Supplementary Note: Sequential replacements in a nanobody directed at a bacterial carbohydrate-binding protein

The target was a carbohydrate-binding protein from Bacteria, and the sequence shown may be one domain of it.

Target sequence: MKETTPDTGGGQDVGGIDSQDWIAFGNVQIPRTGTYLVEYRVATPNNNGKISLDINSGATVLGEIDVPNTGSFASYRTVSHVVQITAGTYQFGLYAVTGGFDLNWWKITQLY

Starting nanobody, with both chains numbered sequentially as shown: QVQLVEYGGGSVQAGGYLRLSCVASGSTFSRLNMGWYRQAPGKERELVASITNSGSTNYADSVKGRFTISRDNAKNTVYLQMNSLKPEDTAVYYCAAMYYGGDEYDYWGQGTQVTVSS

Co-folded model of the target and the binder:
């Protein structure tokens, strides 16, 4: 279920994320091998959320990031990590190693 | 690479029970969908039971109500409890795995023999 949030920018929420949930984002072309910034806009009163960015149907972990307590499901923060990605076309998996957070959006940007 | 090793096969009288286990290594088990397959001599390999990474189960009609698949992510293990065994359950049983986004099982154990005598 998607919902509109009171966050700056007013983006659509991807929705509530439970442990072992995953969301596929398909046919993303990565044109150059290099370092990429991955950002996640999250909200949670919980302390233990963790996202894994995966490819190859979950077989390859590009990186993991902890989801911090943001105070509530209505208080959003952007968290980020850098990952190394080889050029190619991928279906990315956002895998909830531990859930209990809302995800508003995510973004991947080439750094190098 | 995922490596799978089955345990618990053996011989049993009809009406008996066995519990198979399959221990996985080399990956994060919680990302795996797991299945049990079997193959009797001269027959095609068939799915017996499956369990998704999140715990949803599915069973072949021939085993519903008699077999139960379960998983213990802390032990990297999937189980098949086989009750009310019949001679037609005699087969080599294989553990199989795929990552959560896969559409076919890519990883297989070596198999364990189950023999059910009259």
């Amino acid at each position: 279920m998607k919902e509109t949030t009171p966050d700056t920018g007013g983006g659509q929420d991807v929705g509530g994320i439970d442990s072992q949930d995953w969301i596929a984002f398909g046919n993303v072309q990565i044109p150059r091998t290099g370092t990429y910034l991955v950002e996640y806009r999250v909200a949670t009163p919980n302390n233990n959320g963790k996202i894994s960015l995966d490819i190859n149907s979950g077989a390859t972990v590009l990186g993991e990031i902890d989801v911090p307590n943001t105070g509530s499901f209505a208080s959003y923060r952007t968290v980020s990590h850098v990952v190394q990605i080889t050029a190619g076309t991928y279906q990315f998996g956002l895998y909830a190693v531990t859930g209990g957070f809302d995800l508003n959006w995510w973004k991947i940007t080439q750094l190098y | 690479q995922v490596q799978l090793v089955e345990y618990g096969g053996g011989s049993v009288q009809a009406g008996g029970y066995l519990r198979l286990s399959c221990v996985a290594s080399g990956s994060t088990f919680s990302r795996l969908n797991m299945g049990w397959y079997r193959q009797a001599p001269g027959k095609e390999r068939e799915l017996v039971a499956s369990i998704t990474n999140s715990g949803s189960t599915n069973y072949a009609d021939s085993v519903k109500g008699r077999f139960t698949i379960s998983r213990d992510n802390a032990k990297n293990t999937v189980y098949l409890q086989m009750n009310s065994l019949k001679p037609e359950d005699t087969a080599v049983y294989y553990c199989a795995a795929m990552y959560y986004g896969g559409d076919e099982y890519d990883y297989w154990g070596q198999g364990t023999q189950v023999t059910v005598s009259s």

All structures and binding effects described here were computed; no design was made or tested at the bench, and whether any of them binds is unknown.

The first design carried four replacements in the starting nanobody, p.Asn53Trp in CDR2 and p.Tyr99Phe, p.Gly101Lys and p.Gly102Tyr in CDR3. It scored far below the parent, which was retained. In the parent, the Asn53 side chain hydrogen-bonded to the backbone of target Gln20, Tyr99 packed against target Ser57, Gly58 and Ala59, and Gly101 made backbone hydrogen bonds to Ser57. Gly102 had only marginal contact with Ser57. The variant's placement was too uncertain for its new contacts to be read. Loss of the small polar amide at position 53 may have contributed, but the four effects could not be separated.

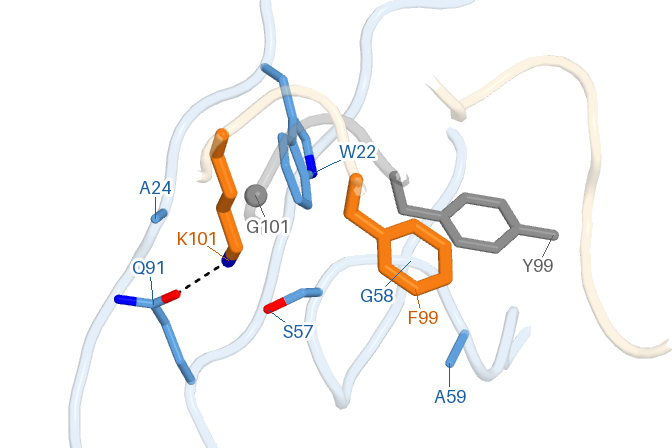
Close-up of p.Gly101Lys and p.Tyr99Phe near target Trp22, Ser57, Ala59 and Gln91, with the old side chains in gray, the new ones in orange and the target residues in blue. In every panel, a dashed line is a polar contact in that particular model; some don't hold up in repeat predictions, and the text doesn't count them.

Two neighboring CDR3 tyrosines were exchanged in p.Tyr99Leu and p.Tyr100Phe. The pair was predicted to be strongly deleterious, and the parent stood. Tyr100 had been the more heavily engaged of the two: it packed on target Trp22, Asp54, Ser57, Gly58 and Tyr95 and hydrogen-bonded to Asp54. Tyr99 lay against Ser57, Gly58 and Ala59. No reliable pose was obtained for the variant. Phenylalanine has no hydroxyl group with which to replace the tyrosine's hydrogen bond, a plausible cost at position 100, although the leucine at 99 may also have hurt.

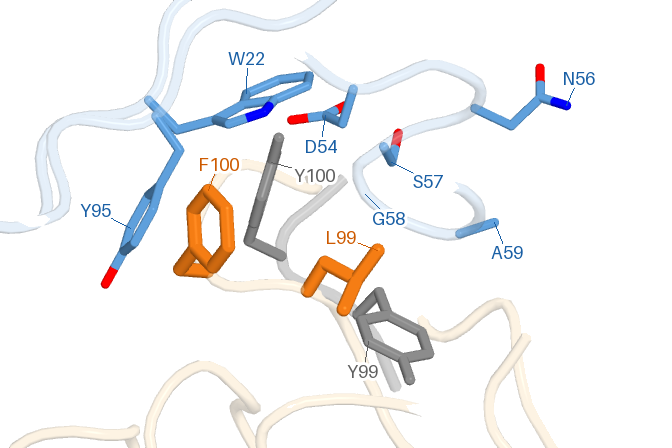
Close-up of p.Tyr100Phe and p.Tyr99Leu near target Trp22, Asp54, Ser57, Gly58 and Tyr95.

Another design combined p.Arg31Gly in CDR1, p.Asn53Tyr in CDR2, and p.Tyr99Arg and p.Tyr100Arg in CDR3. Computed binding went down by a large margin, and the parent was kept. Arg31 had formed salt bridges with target Asp54 and Glu64, hydrogen-bonded to Ser52 and packed on Tyr95. Glycine has no side chain to supply any of this, so loss of the positive charge at position 31 was a likely contributor. The arginines introduced at 99 and 100 brought charge of their own, but their contacts could not be judged because the model was not confident, and no single replacement could be blamed.

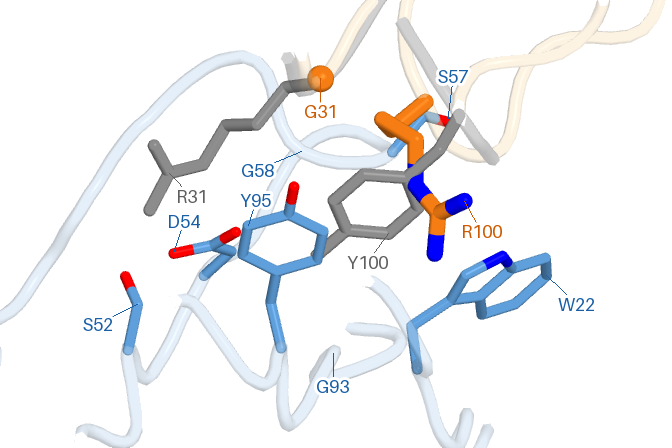
Close-up of p.Tyr100Arg and p.Arg31Gly, with the variant laid onto the earlier design's pose, near target Trp22, Ser52, Asp54 and Tyr95.

In p.Ser30Asn and p.Gly102Leu, one replacement fell in CDR1 and the other in CDR3. This design ranked worse than the parent, a plain loss rather than a large one, and was not carried forward. Ser30 had hydrogen-bonded to target Tyr95 through its backbone and through a further bond, while Gly102 had hardly any contact with Ser57. Asparagine is also polar, so the parent's contacts did not explain the result, and the variant's own contacts were too uncertain to help.

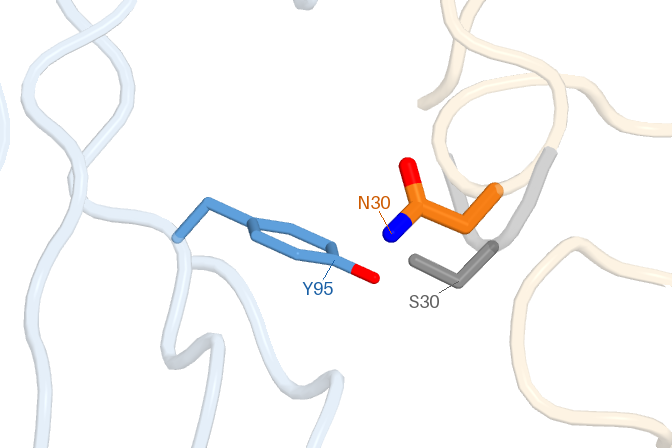
Close-up of p.Ser30Asn near target Tyr95.

The replacements p.Ser54Asp in CDR2 and p.Gly101Met in CDR3 were then made together. The design was predicted to be strongly beneficial and became the new parent. Binder Ser54 had made no lasting contact with the target; Asp54 packed on Gln20 but sat close to target Asp21, which carries the same charge. Met101 packed on target Trp22, Ala24, Ser57, Gln91, Phe92 and Gly93 and kept a backbone hydrogen bond with Ser57, while Tyr100 lost its packing on Ser57. The broad nonpolar contact gained by methionine, where glycine had offered no side chain, probably drove much of the gain, although the pair was not tested separately.

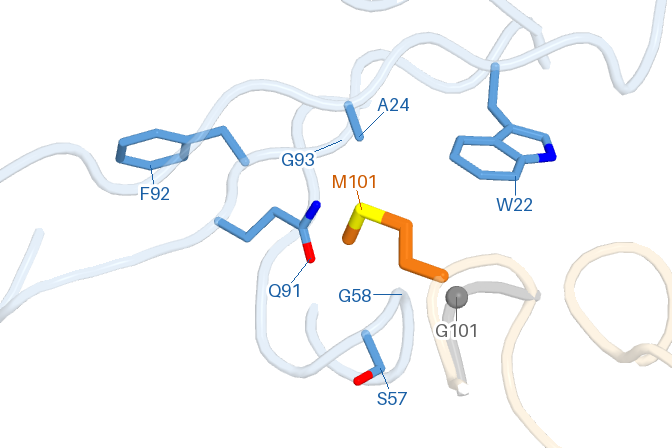
Close-up of p.Gly101Met near target Trp22, Ala24, Gln91, Phe92 and Gly93.

With that parent, p.Asp54Ser in CDR2 was combined with p.Tyr100Asn, p.Met101Tyr and p.Gly102Gln in CDR3. The design scored far below the parent, which remained in place. Serine at 54 restored the starting residue and put at risk the packing on target Gln20. Tyr100 and Met101 had together covered Trp22 and its surroundings, with Tyr100 also hydrogen-bonding to target Asp54. The new pose was unreliable. Asparagine lacks the aromatic ring of Tyr100, which may have weakened packing on Trp22 and Tyr95, but the individual shares of the loss were unresolved.

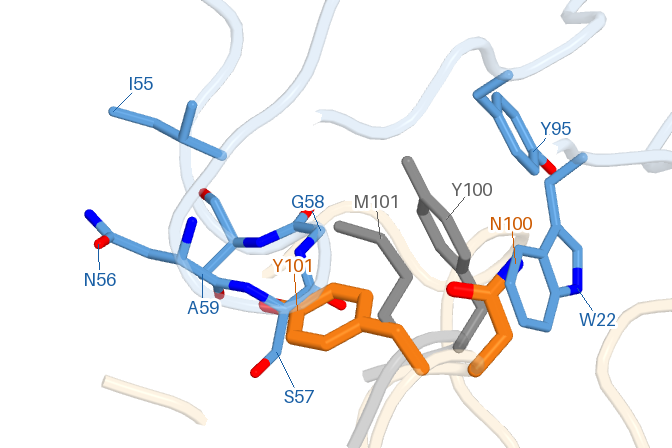
Close-up of p.Met101Tyr and p.Tyr100Asn, with the variant laid onto the earlier design's pose, near target Trp22, Ser57, Gly58 and Tyr95.

Four replacements, p.Ser30Thr in CDR1, p.Asp54Asn in CDR2, and p.Met98Lys and p.Asp103Pro in CDR3, made up another design. It ranked better than its parent, a plain gain, and became the parent in turn. Thr30 reproduced the contacts of Ser30, packing on target Gln20 and hydrogen-bonding to Tyr95, in part through its backbone. Asn54 kept the packing on Gln20 and hydrogen-bonded to target Asp21. Neither 98 nor 103 made steady contact before or after. Removing a negative charge beside Asp21 offers a reasonable explanation, though the other three replacements may have contributed.

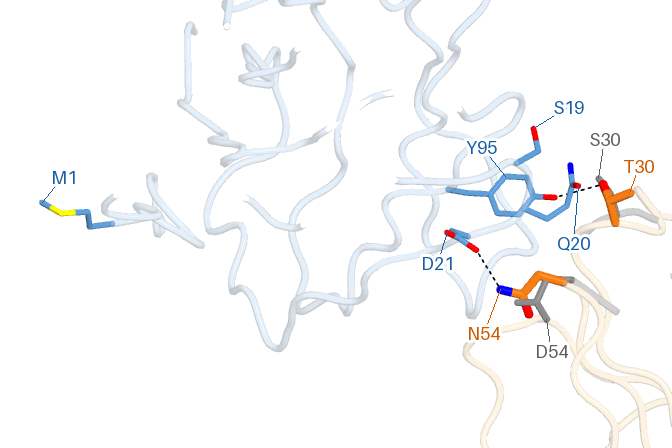
Close-up of p.Ser30Thr and p.Asp54Asn near target Ser19, Gln20, Asp21 and Tyr95.

The next design paired p.Thr30Glu in CDR1 with p.Tyr99Phe in CDR3. Its computed binding fell sharply, so the parent was unchanged. Glu30 kept only the backbone hydrogen bond to target Tyr95, losing the packing on Gln20 and the other hydrogen bond to Tyr95. Phe99 preserved the packing of Tyr99 on Ser57, Gly58 and Ala59. Glutamate also brought a negative charge to a site with acidic target residues, including Asp21 and Asp54, which may have been unfavorable.

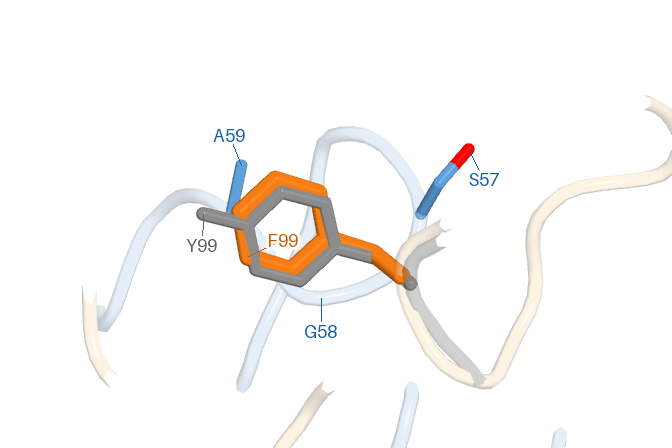
Close-up of p.Tyr99Phe near target Ser57, Gly58 and Ala59.

The replacements p.Asn53Ser in CDR2 and p.Tyr100Ile in CDR3 were predicted to be strongly deleterious together, and the parent was retained. Asn53 had used its side chain to hydrogen-bond to the backbone of target Gln20. Tyr100 had packed on Trp22, Asp54, Gly58 and Tyr95 and hydrogen-bonded to Asp54. Isoleucine is nonpolar and has neither a ring nor a hydroxyl group, so it was poorly suited to replace that mixed role. Serine at 53 is polar but shorter than asparagine; its effect was not isolated, and no dependable pose was available.

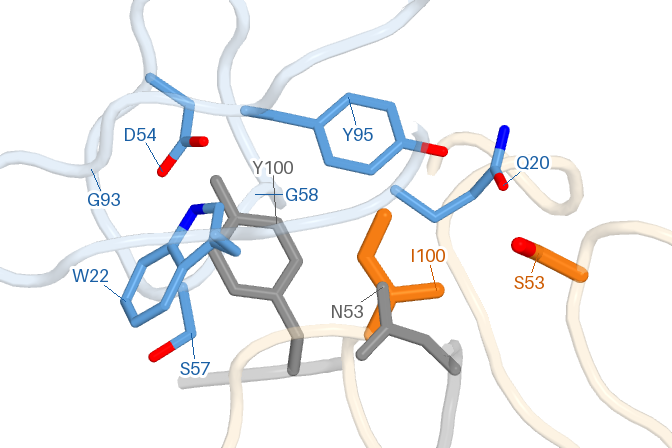
Close-up of p.Tyr100Ile and p.Asn53Ser near target Gln20, Trp22, Asp54 and Tyr95.

One design joined p.Thr30Phe, p.Asn53Arg, p.Tyr100Trp and p.Gly102Ser, spanning all three CDRs. It ranked far worse, and the parent was not displaced. The residues replaced included Thr30, which contacted target Gln20 and Tyr95, Asn53, bonded to the Gln20 backbone, and Tyr100, bonded to target Asp54. Tryptophan kept an aromatic ring at position 100 but was bulkier and lacked the tyrosine hydroxyl, one possible source of the loss. The modelled placement was not trustworthy, and four simultaneous replacements left the cause open.

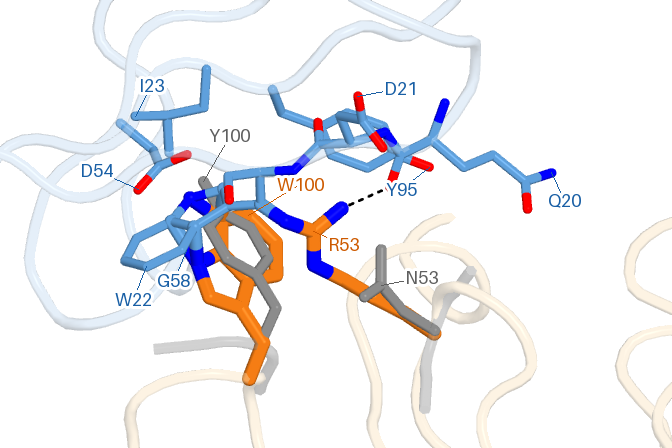
Close-up of p.Tyr100Trp and p.Asn53Arg near target Gln20, Trp22, Asp54 and Tyr95.

In a design with p.Thr30Pro and p.Tyr99Phe, the effect was predicted to be neutral, and the parent was kept. Pro30 retained the backbone hydrogen bond to target Tyr95 but lost the packing on Gln20 and the second bond to Tyr95. Phe99 again rested on Ser57, Gly58 and Ala59. These were the same remaining contacts seen with Glu30 and Phe99, so contact loss alone did not account for that earlier, much poorer result. The comparison favored the charge of glutamate as the problem, and it suggested that the Tyr99 hydroxyl was dispensable.

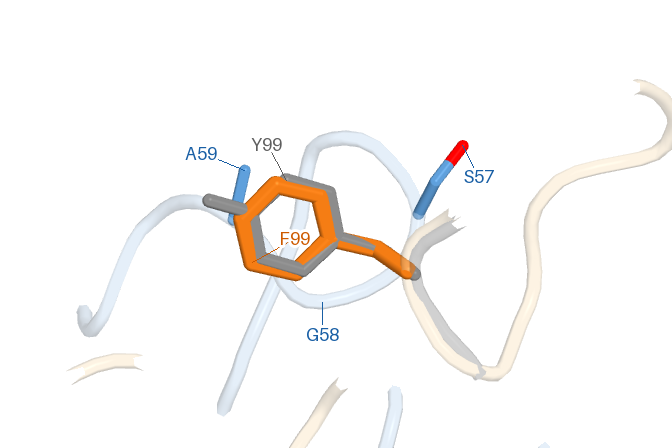
Close-up of p.Tyr99Phe, from the design also carrying p.Thr30Pro, near target Ser57, Gly58 and Ala59.

The combination of p.Asn53Val in CDR2 and p.Met101Thr in CDR3 scored far below the parent and was set aside. Asn53 had held the backbone of target Gln20, while Met101 had covered Trp22, Ala24, Ser57, Gln91, Phe92 and Gly93. Valine's side chain cannot form hydrogen bonds, and threonine is smaller than methionine. Either change could plausibly have weakened the predicted interface, but the pose was unclear and the two were not separated.

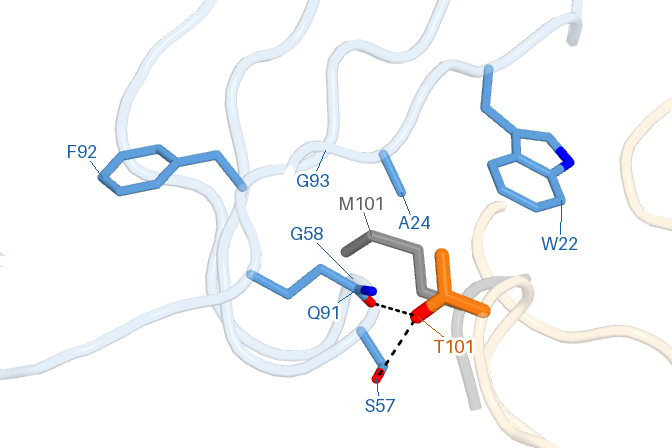
Close-up of p.Met101Thr near target Trp22, Ala24, Gln91, Phe92 and Gly93.

For p.Asn53Trp with p.Tyr99Ile, computed binding again went down by a large margin, leaving the parent in place. The first replacement put a large aromatic residue where Asn53 had bonded to the backbone of target Gln20. The second removed the ring that had packed on Ser57, Gly58 and Ala59. The bulk of tryptophan may have been hard to accommodate at position 53, but without a confident pose this remained a guess, and isoleucine may have shared the blame.

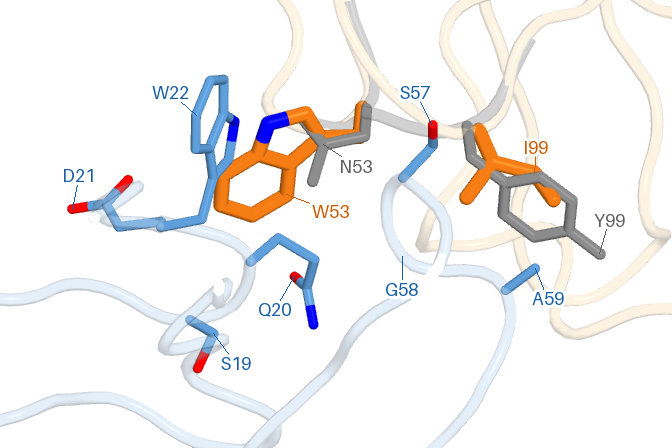
Close-up of p.Asn53Trp and p.Tyr99Ile, with the variant laid onto the earlier design's pose, near target Gln20, Asp21, Ser57 and Ala59.

A design with p.Asn54Leu in CDR2 and p.Met101Arg in CDR3 was predicted to be strongly deleterious and was not adopted. Leu54 still packed on target Gln20 but lost the hydrogen bond to Asp21. Arg101 gave up contact with Ala24 and Phe92, yet gained a salt bridge with target Asp54 and hydrogen bonds to Gln91, while keeping its backbone bond to Ser57. Arg31 also gained a salt bridge with Glu64, and the backbone of Asn53 a bond to Gln20; Tyr100 lost its packing on Asp54. The added polar contacts did not explain the fall. Placing nonpolar leucine beside charged Asp21 was one possible cost.

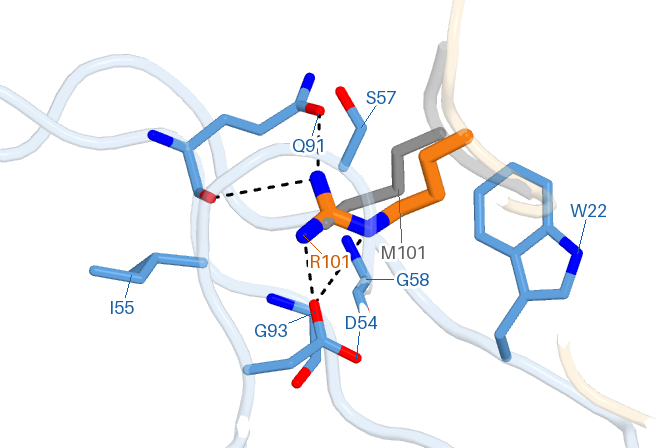
Close-up of p.Met101Arg near target Trp22, Asp54, Ser57, Gln91 and Gly93.

The replacements p.Asn53Phe and p.Gly102Asn gave a design that ranked far worse, and the parent stood. The modelled binder shifted on the target. Phe53 packed on Trp22 and Tyr95 instead of bonding to the Gln20 backbone, and Asn102 gained a hydrogen bond to Ser57. Thr28 bonded to the backbone of Ala59, and Arg31 packed on Gly58 and formed a salt bridge with Glu64, but Thr30 lost all its listed contacts with Gln20 and Tyr95. Phenylalanine cannot hydrogen-bond through its side chain, so the new packing may not have repaid the polar contacts lost.

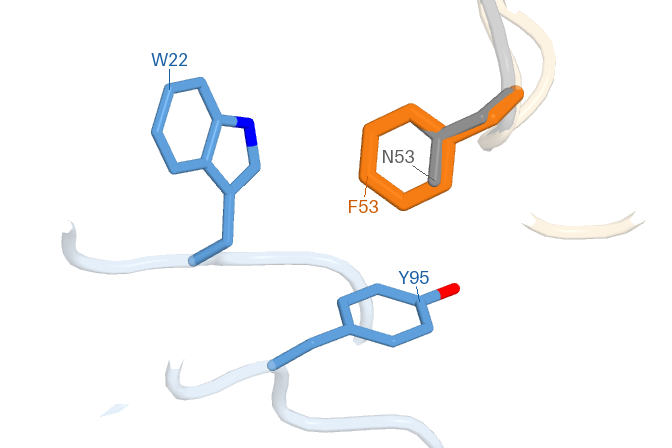
Close-up of p.Asn53Phe, with the old binder laid onto the new pose, near target Trp22 and Tyr95.

With p.Asn54Ser and p.Tyr99Phe, the design was computed to bind far less well than the parent, which was retained. Ser54 made only slight contact with target Gln20 and lost the hydrogen bond to Asp21. Phe99 kept the packing on Ser57, Gly58 and Ala59. Because Phe99 had been neutral alongside Pro30, the loss more likely came from position 54, where serine is shorter than asparagine.

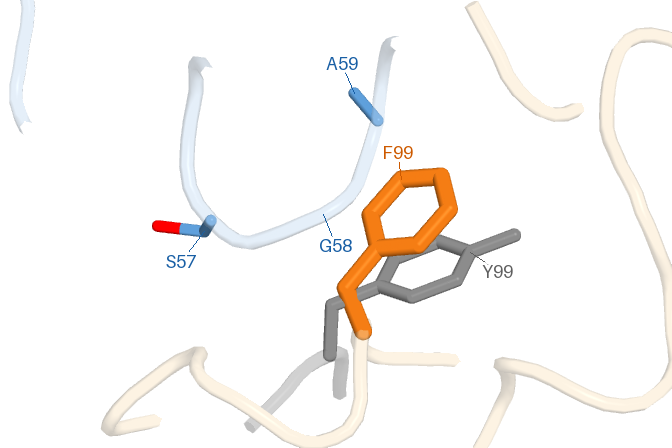
Close-up of p.Tyr99Phe, from the design also carrying p.Asn54Ser, near target Ser57, Gly58 and Ala59.

Both CDR3 tyrosines became aliphatic in p.Tyr99Leu and p.Tyr100Ile. The design scored far below the parent, and nothing was carried forward. The original rings had packed on Ser57, Gly58 and Ala59 from position 99, and on Trp22, Asp54, Gly58 and Tyr95 from position 100, with a hydrogen bond from Tyr100 to target Asp54. Losing both aromatic rings was a plausible reason, but the unreliable pose gave no means of dividing the effect.

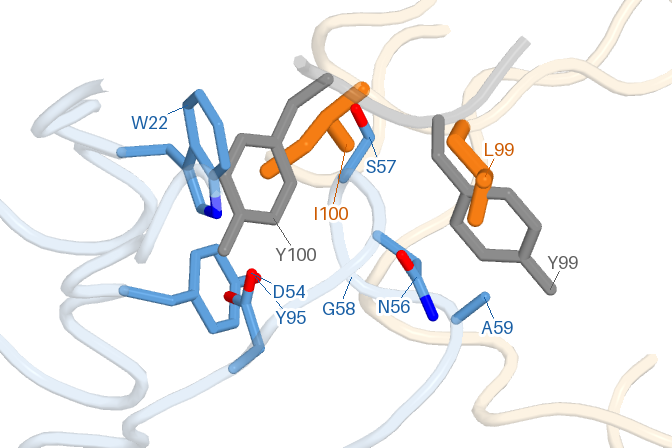
Close-up of p.Tyr100Ile and p.Tyr99Leu near target Trp22, Asp54, Ser57, Ala59 and Tyr95.

The design containing p.Asn53Asp, p.Asn54Gly, p.Tyr99Ile and p.Gly102Ala was also predicted to be strongly deleterious, and the parent remained. Asn53 and Asn54 had hydrogen-bonded to the Gln20 backbone and to Asp21, respectively, and Tyr99 had packed on Ser57, Gly58 and Ala59. Glycine at 54 has no side chain to renew the bond to Asp21, a likely part of the loss. The variant's contacts were not dependable, and the replacements were not tested apart.

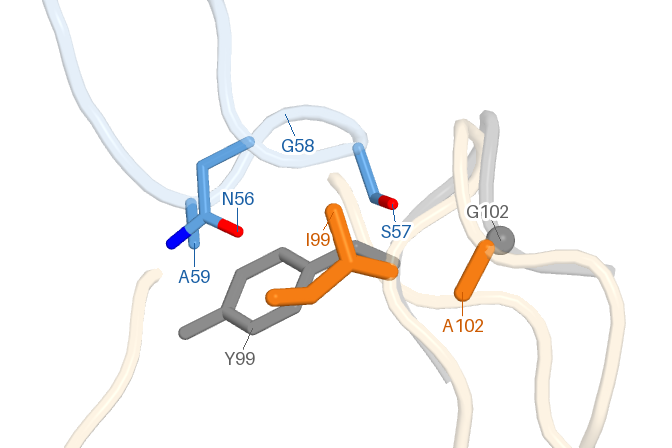
Close-up of p.Tyr99Ile and p.Gly102Ala, with the variant laid onto the earlier design's pose, near target Asn56, Ser57, Gly58 and Ala59.

Finally in CDR3, p.Tyr99Phe was paired with p.Tyr100Ile. Computed binding dropped greatly, and the parent was unchanged. Phe99 had been tolerated beside Pro30, so suspicion fell on Ile100, which lacks the ring and hydroxyl that Tyr100 had presented to Trp22, Tyr95 and target Asp54. The pose was again too uncertain to show what replaced those contacts.

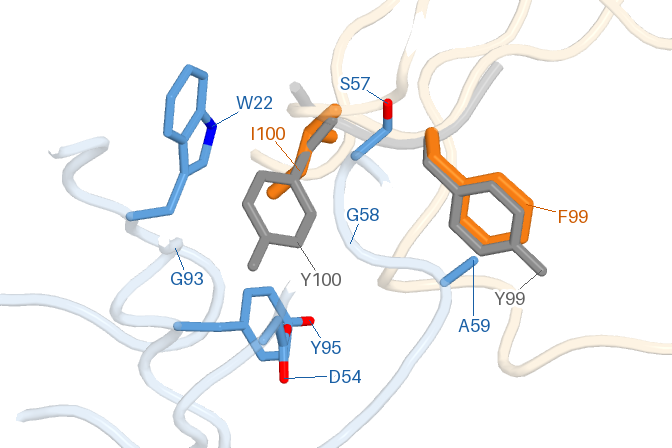
Close-up of p.Tyr100Ile and p.Tyr99Phe, with the variant laid onto the earlier design's pose, near target Trp22, Asp54, Ser57, Ala59 and Tyr95.

The best design overall therefore carried p.Ser30Thr, p.Ser54Asn, p.Met98Lys, p.Gly101Met and p.Asp103Pro relative to the starting nanobody. It ranked far better than the start, and its interface was modelled with confidence.

Best design: QVQLVEYGGGSVQAGGYLRLSCVASGSTFTRLNMGWYRQAPGKERELVASITNNGSTNYADSVKGRFTISRDNAKNTVYLQMNSLKPEDTAVYYCAAKYYMGPEYDYWGQGTQVTVSS

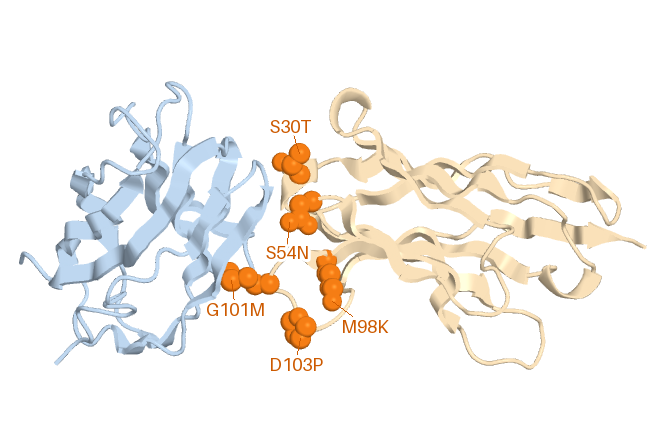
The whole final complex, with the target in pale blue, the binder in pale orange and the side chains that differ from the start as orange spheres.

Taken together, the predictions favored a binder that met this target with a few well-placed polar groups around an aromatic and nonpolar center. Tyr100 appeared central: its ring packed on target Trp22 and Tyr95 and it bonded to Asp54, and every design replacing it, with Phe, Trp, Ile, Asn or Arg, fell far behind. At 101, a long nonpolar side chain was favored against Trp22, Ala24 and Phe92; Thr, Tyr and Arg appeared only in much poorer designs. Position 99 called for an aromatic ring, with Phe apparently as acceptable as Tyr, whereas Leu, Ile and Arg did not appear in any successful combination.

In CDR2, asparagine was favored at both 53 and 54, where it bonded to the Gln20 backbone and to Asp21. No replacement at 53 was carried forward, whether small, large, charged or nonpolar, though all came with companions. At 54, Leu, Ser and Gly accompanied large losses, and Asp was best avoided beside Asp21. In CDR1, Arg31 suited the acidic Asp54 and Glu64, though its removal was tried only once and in company. Position 30 accepted Thr and, with Phe99, Pro; a negative charge there was the clearest thing to avoid. Gly102 was best left alone for now, since none of its replacements was in an improved design, but its own role remained unproven. Positions 98 and 103 touched nothing steadily, and their contribution to the predicted gain stayed unknown.